# Designing a minibinder against TsaE

The target is TsaE from Actinomycetota, a protein involved in making the tRNA modification threonylcarbamoyladenosine. Its binding site combines helices, strands and loops, with charged, polar and hydrophobic side chains.

Target sequence: MIVVEAPTPGDTRRIGRALAGLVQPGDIILLSGSLGAGKTVLAAGIGEGIGVAEPLTSPSFVLARHYRDGFMPLLHADVYRIGSAGEFEDLDLIEAARDGVLLIEWGDVVAGRLPDTCLSVEIEGGGDGTRTIRLRPSEPWSGRPLEPAMREAARGARG

The starting binder has 63 residues and meets the site with two helices.

Starting sequence: NRKEELEEELEELARLRYELMEEAMRGEKDGSMTEEELDAKYLRIDEVDKEMYRVFFELEEEQ

This is the structural model for those sequences.
């Protein structure tokens, strides 16, 4: 498990950009954390790093949204209101995103229904704008320079 | 009607979120915003997200 500190939203955004530099087609990133913890900021950083030209908007009404103008497709999903694994499986998001990256907000709700290849990212707010970001890479991620990239992105927070 | 009011509020919040995010992306790209201004913008976006989820939950109860 990798733990980094993000004192500002800008630091959270930089961490998202750095993470985007390491993704490969077929990757699944699970974002978890309370409302207002910074999941949107982290997602924005990931979208920026992939090169998505428009803002990542909340997919709350449609549960998921495709972005295809970056260097790979991005499927951004929000599973906040999904009450069961069966509802999640009916969406078939993994198949829909297999040529790019699947980014799931509130992914801890559905984590048991996902491949072992996921990256789990937990973001926790301190109440003063600071964030603690915890990354739990699966085995395929262990061959990527994830920890050095996260440490470097977090060091950009000197102020 | 209550349902219609909630739908309008959600649309307004969605437009606000989009505009805030677009402004932040543009301000960073062209250097017209300081890091402090960008940070404040993103904190505002987080607050709008919280409000959108609140309105969305109320709308589900009306249906």

All structures and outcomes here are computed, so changes in binding are predictions rather than measurements. Each candidate adds mutations to the template, the best design so far, and is compared with it. Mutations always refer to the binder.

## 1. M25I + D46N + F56L

What happens with M25I in helix 1 and D46N + F56L in helix 2?

Result: The candidate ranks worse and is dropped. In the template, binder M25 rests on target E54 and P55, binder D46 forms a salt bridge with target R131, and binder F56 covers target S60, F61 and R81. The candidate has no reliable pose, so the loss cannot be traced to any one site.

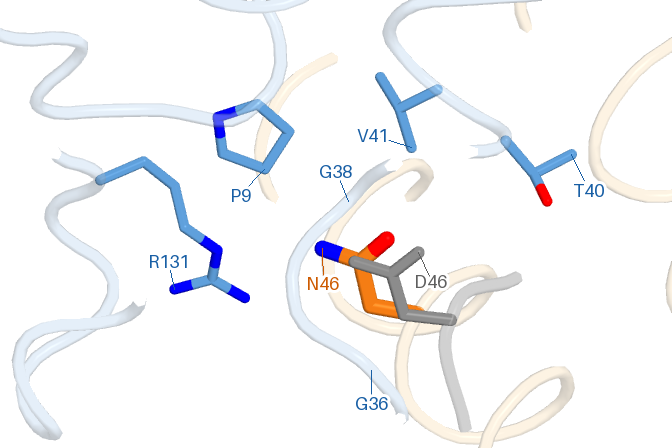
D46N is shown near target G36 and R131, with the old side chain gray, the new one orange and target residues blue. Throughout, dashed lines are the polar contacts of just the one model drawn; the text follows the consensus of the predictions, so the two can differ.

## 2. E35L + L38M

How does helix 2 respond to E35L + L38M?

Result: The pair is predicted to be deleterious, and the template stays. Binder E35 pairs with target R14, while binder L38 only grazes target R13. Leucine cannot form that salt bridge, a plausible cost, but the candidate's placement is too uncertain to confirm it.

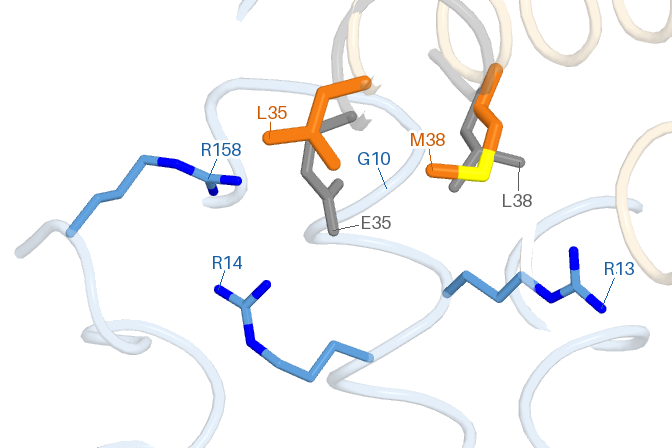
E35L + L38M is shown with target G10, R13 and R14.

## 3. L10V + E35Q + D39L

What follows from L10V in helix 1 with E35Q + D39L in helix 2?

Result: The combination is computed to be unfavorable and is discarded. It shortens the side chain touching target F61, neutralizes the partner of target R14, and removes a hydrogen bond acceptor facing the target G10 backbone. Any of these could matter, and no dependable pose emerges.

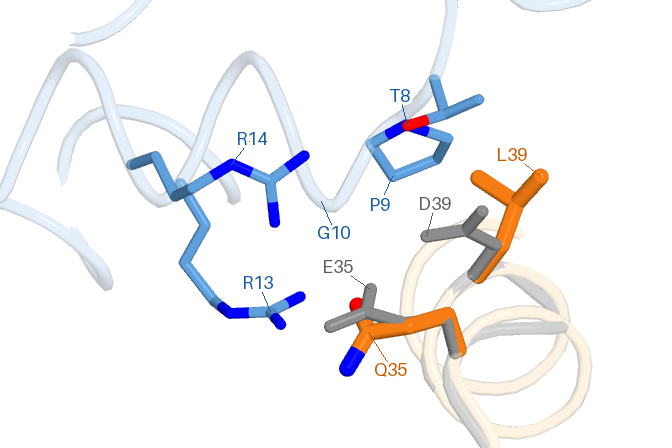
D39L and E35Q, laid onto the template's pose, appear with target P9, G10 and R14.

## 4. E28H

What does E28H do by itself in helix 1?

Result: It ranks worse and is not kept. Binder E28 forms salt bridges with target R13 and R17, despite the like charge of target E48 nearby. The candidate's pose is uncertain, but histidine lacks a negative charge, suggesting that attraction to the arginines outweighs that repulsion.

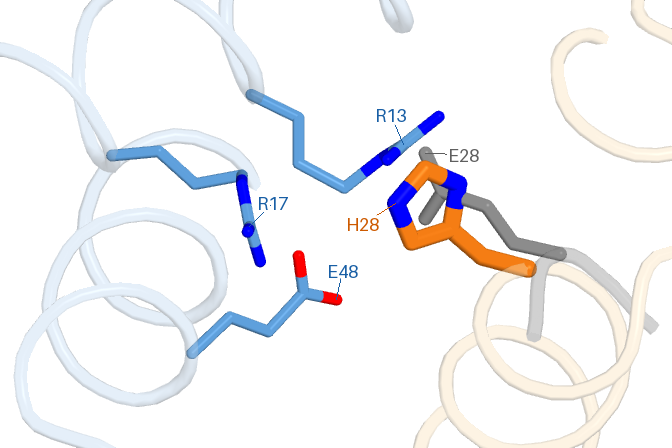
E28H is shown with target R13, R17 and E48.

## 5. R17A + L38Y

How does R17A in helix 1 fare with L38Y in helix 2?

Result: The pair is predicted to be neutral, leaving the template unchanged. Binder R17 lies along target T40, T57 and S58, whereas alanine just reaches T57. Binder Y38 finds no lasting partner. New contacts from binder M21 to target A44 and binder E22 to target P55 may offset the loss.

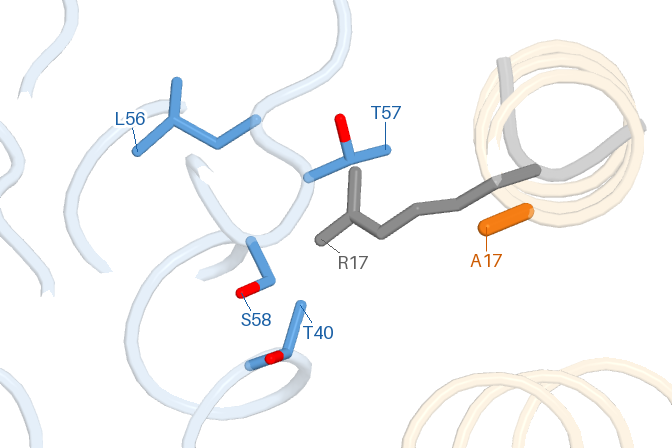
R17A is shown with target T40, T57 and S58.

## 6. A14S + R17Q + K29R

What comes of A14S + R17Q + K29R, all in helix 1?

Result: The candidate ranks better and becomes the template. Binder Q17 keeps contact with target T57 and hydrogen bonds to the target S58 backbone, a natural role for an amide. Binder S14, like the alanine before it, has no stable contact, and binder R29 only brushes target A53. The extra contacts of binder M21 and E22 reappear. Glutamine is a plausible contributor, though it is not tested alone.

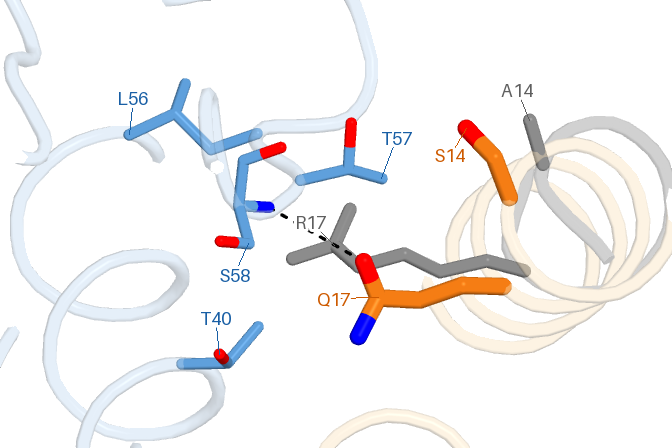
R17Q and A14S are shown with target T40, T57 and S58.

## 7. F57D

What is the effect of F57D, toward the end of helix 2?

Result: It is predicted to be beneficial and is carried forward. Binder F57 lies against target L35 and Y80. Aspartate gives up L35 but stays against Y80 and hydrogen bonds to it, while binder F56 loses contact with target F61. A polar partner for the tyrosine hydroxyl appears to be worth more here than hydrophobic bulk.

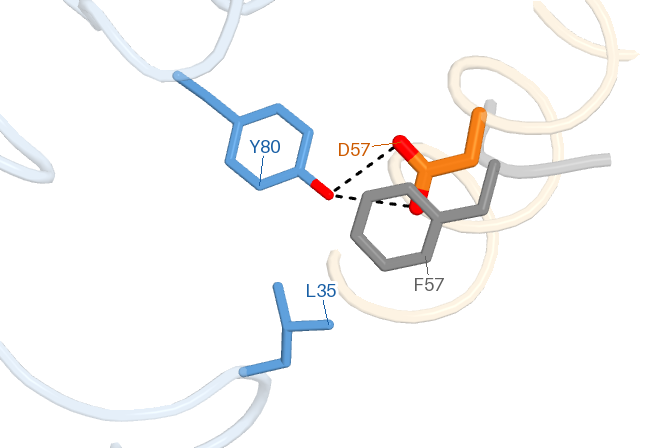
F57D is shown with target L35 and Y80.

## 8. E28D

Does shortening a helix 1 acid with E28D matter?

Result: The candidate ranks about level, so the template keeps glutamate. Aspartate retains the salt bridge to target R13, loses the one to target R17, and remains near target E48. Taken with E28H, this suggests that charge matters more than reach.

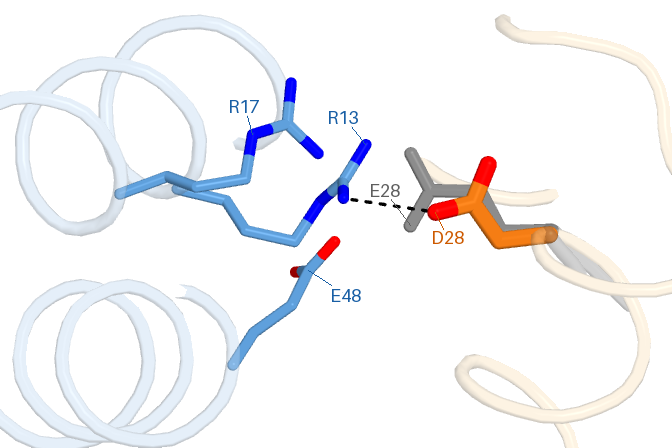
E28D is shown with target R13, R17 and E48.

## 9. D46N + K50I

What do D46N + K50I do in the middle of helix 2?

Result: Together they are predicted to be neutral and are not adopted. Binder N46 still touches target G36 but loses the salt bridge to target R131. Binder I50 meets target L35 and G36, as lysine does. Either both changes matter little or their effects cancel.

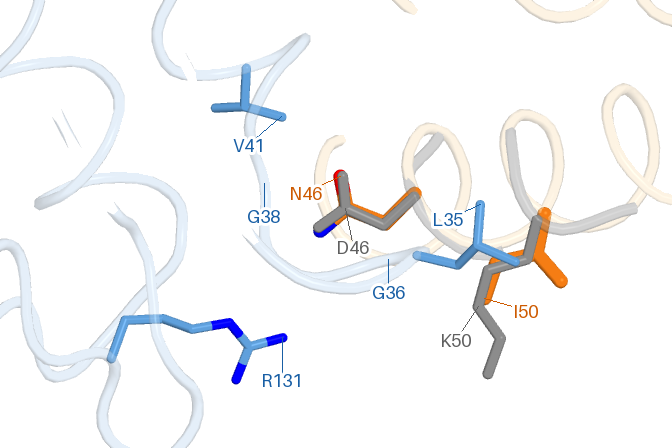
D46N + K50I is shown with target L35, G36 and R131.

## 10. M25V + E35L

How does M25V in helix 1 combine with E35L in helix 2?

Result: The pair is computed to be unfavorable and is set aside. Binder M25 spans target A53, E54 and P55, while the shorter valine only skims target R13 and P55. Binder L35 loses the salt bridge to target R14 and finds no replacement. Lost packing, lost charge pairing or both could be responsible.

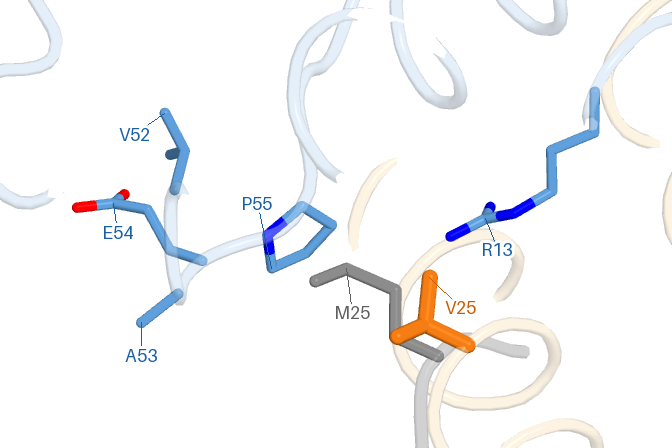
M25V is shown with target R13, A53, E54 and P55.

## 11. E28Q + E35Q + D39R

What happens with E28Q in helix 1 and E35Q + D39R in helix 2?

Result: The candidate ranks far worse and is dropped. In the template, binder E28 and E35 pair with target R13, R14 and R17, and binder D39 hydrogen bonds to the target G10 backbone. No trustworthy pose remains. Removing these acids and adding a positive charge probably makes a poor match for the arginine-rich helix.

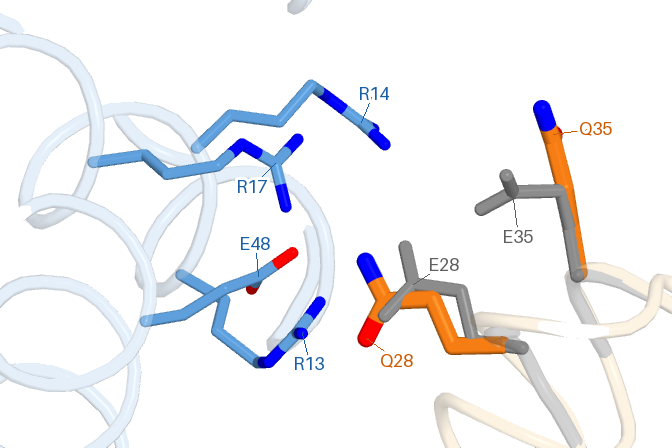
E28Q and E35Q, laid onto the template's pose, appear with target R13, R14, R17 and E48.

## 12. Y42L + F56L

How does helix 2 take Y42L + F56L, both aromatic-to-leucine changes?

Result: The pair is computed to be favorable and enters the template. Binder L42 keeps tyrosine's contacts with target P9, R13 and V41, though not its hydrogen bond to R13. Binder L56 trades target Y80 for S60 and F61 while retaining R81. Elsewhere, binder E7 reaches target F61, and binder S14 and D49 hydrogen bond to target R65 and T40, respectively. The smaller side chains may let both helices settle more closely.

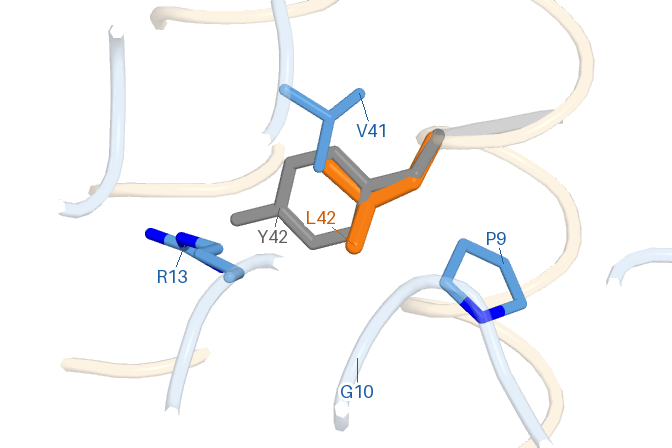
Y42L is shown with target P9, R13 and V41.

## 13. E7R + D39N

What results from E7R in helix 1 with D39N in helix 2?

Result: The predicted effect is neutral, and the template stands. Binder R7 makes only glancing contact with target F61, where glutamate sits against it. Binder N39 preserves aspartate's contacts with target T8 and P9 and its hydrogen bond to the G10 backbone, which evidently needs no charge.

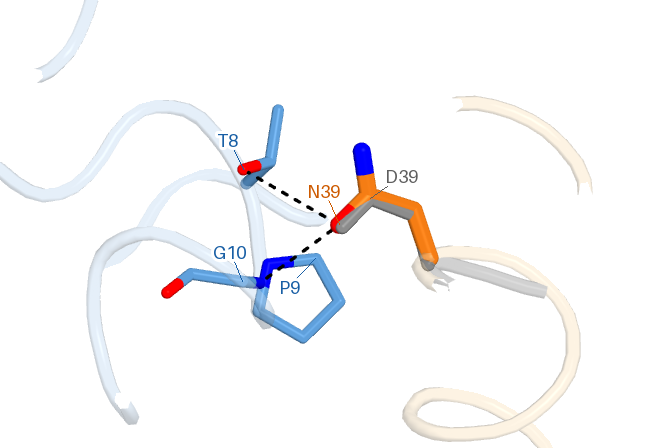
D39N is shown with target T8, P9 and G10.

## 14. A24V + L56F

What about A24V in helix 1 with L56F, which restores the original helix 2 residue?

Result: The candidate ranks about the same and is not retained. Binder V24, like alanine, scarcely meets target R13. Binder F56 keeps target F61 and R81 and exchanges S60 for Y80, while binder E7 loses target F61. Position 56 seems to accept either residue, hinting that Y42L matters more in candidate 12, though A24V clouds the comparison.

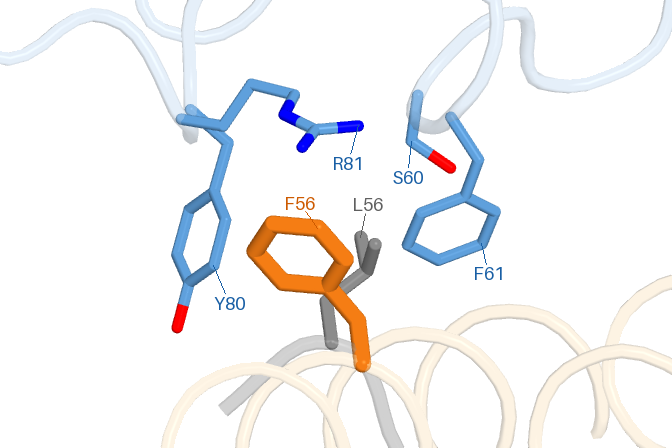
L56F is shown with target S60, F61, Y80 and R81.

## 15. L42E

What does L42E do alone in helix 2?

Result: It is predicted to be strongly deleterious, so leucine stays. Glutamate still contacts target P9, R13 and V41, and even adds a salt bridge to R13 and a hydrogen bond to the G10 backbone. However, binder S14 and D49 lose hydrogen bonds to target R65 and S58, respectively, and binder L56 loses target F61. Placing a charge against proline and valine probably costs more in lost hydration and disturbed fit than the new bonds repay.

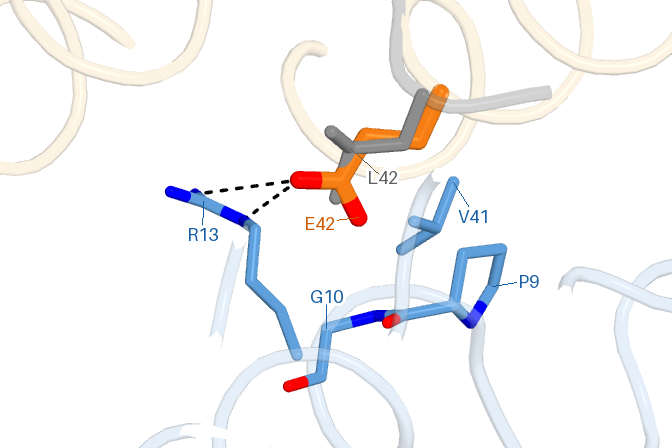
L42E is shown with target P9, G10, R13 and V41.

## 16. D39N + K50I

How do D39N + K50I behave together in helix 2?

Result: The candidate ranks better and becomes the template. Binder N39 keeps target T8, P9 and the G10 backbone hydrogen bond, and binder I50 keeps target L35 and G36, so the contacts do not explain the gain. Isoleucine may suit the nonpolar L35 better than lysine. Still, each mutation appears earlier in a neutral pair, and neither can take sole credit.

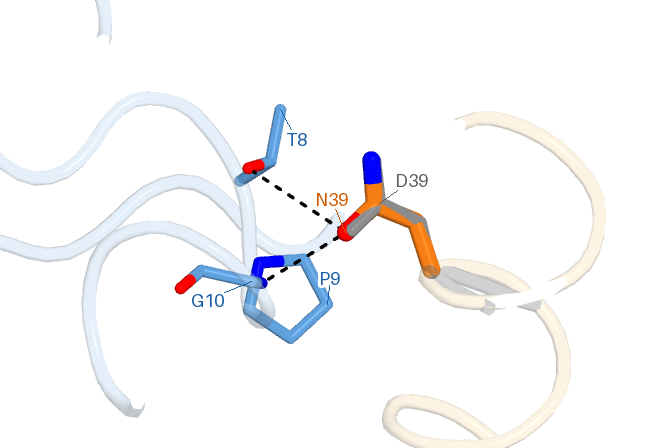
D39N is shown with target T8, P9 and G10.

## What this target wants from a binder

The best design carries A14S + R17Q + K29R + D39N + Y42L + K50I + F56L + F57D. It ranks far better than the start, and its interface is predicted with confidence.

Final sequence: NRKEELEEELEELSRLQYELMEEAMRGERDGSMTEEELNAKLLRIDEVDIEMYRVLDELEEEQ

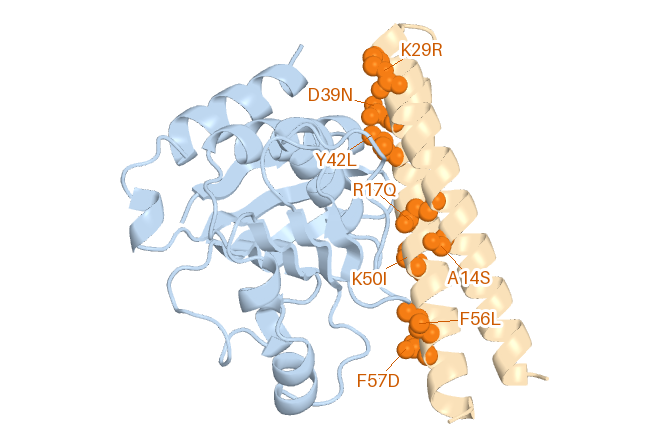
The final complex shows the target in pale blue, the binder in pale orange and the mutated side chains as orange spheres.

The predictions favor an acid at binder position 28, facing target R13 and R17, and a nonpolar residue such as leucine at 42, against target P9 and V41. They favor aspartate over phenylalanine at 57, as a hydrogen bond partner for target Y80.

With support only from combined mutations, they also favor amides at binder 17 and 39 for the target S58 and G10 backbones, methionine at 25 over target P55, and isoleucine at 50 beside target L35. Leucine or phenylalanine serves at 56, near target F61 and R81.

Binder Y18 and M21 on target P55, D49 on target T40, and Y53 on target D78, Y80 and W106 also carry the modelled interface, but are never varied. Binder D46 keeps its salt bridge to target R131, though its value is not isolated.

The predictions argue against glutamate at binder 42, even with its extra salt bridge, and against stripping the acids that face the target's arginine-rich helix. Every candidate replacing binder E35 ranks worse, although it is never changed alone and is not among the final design's contacts.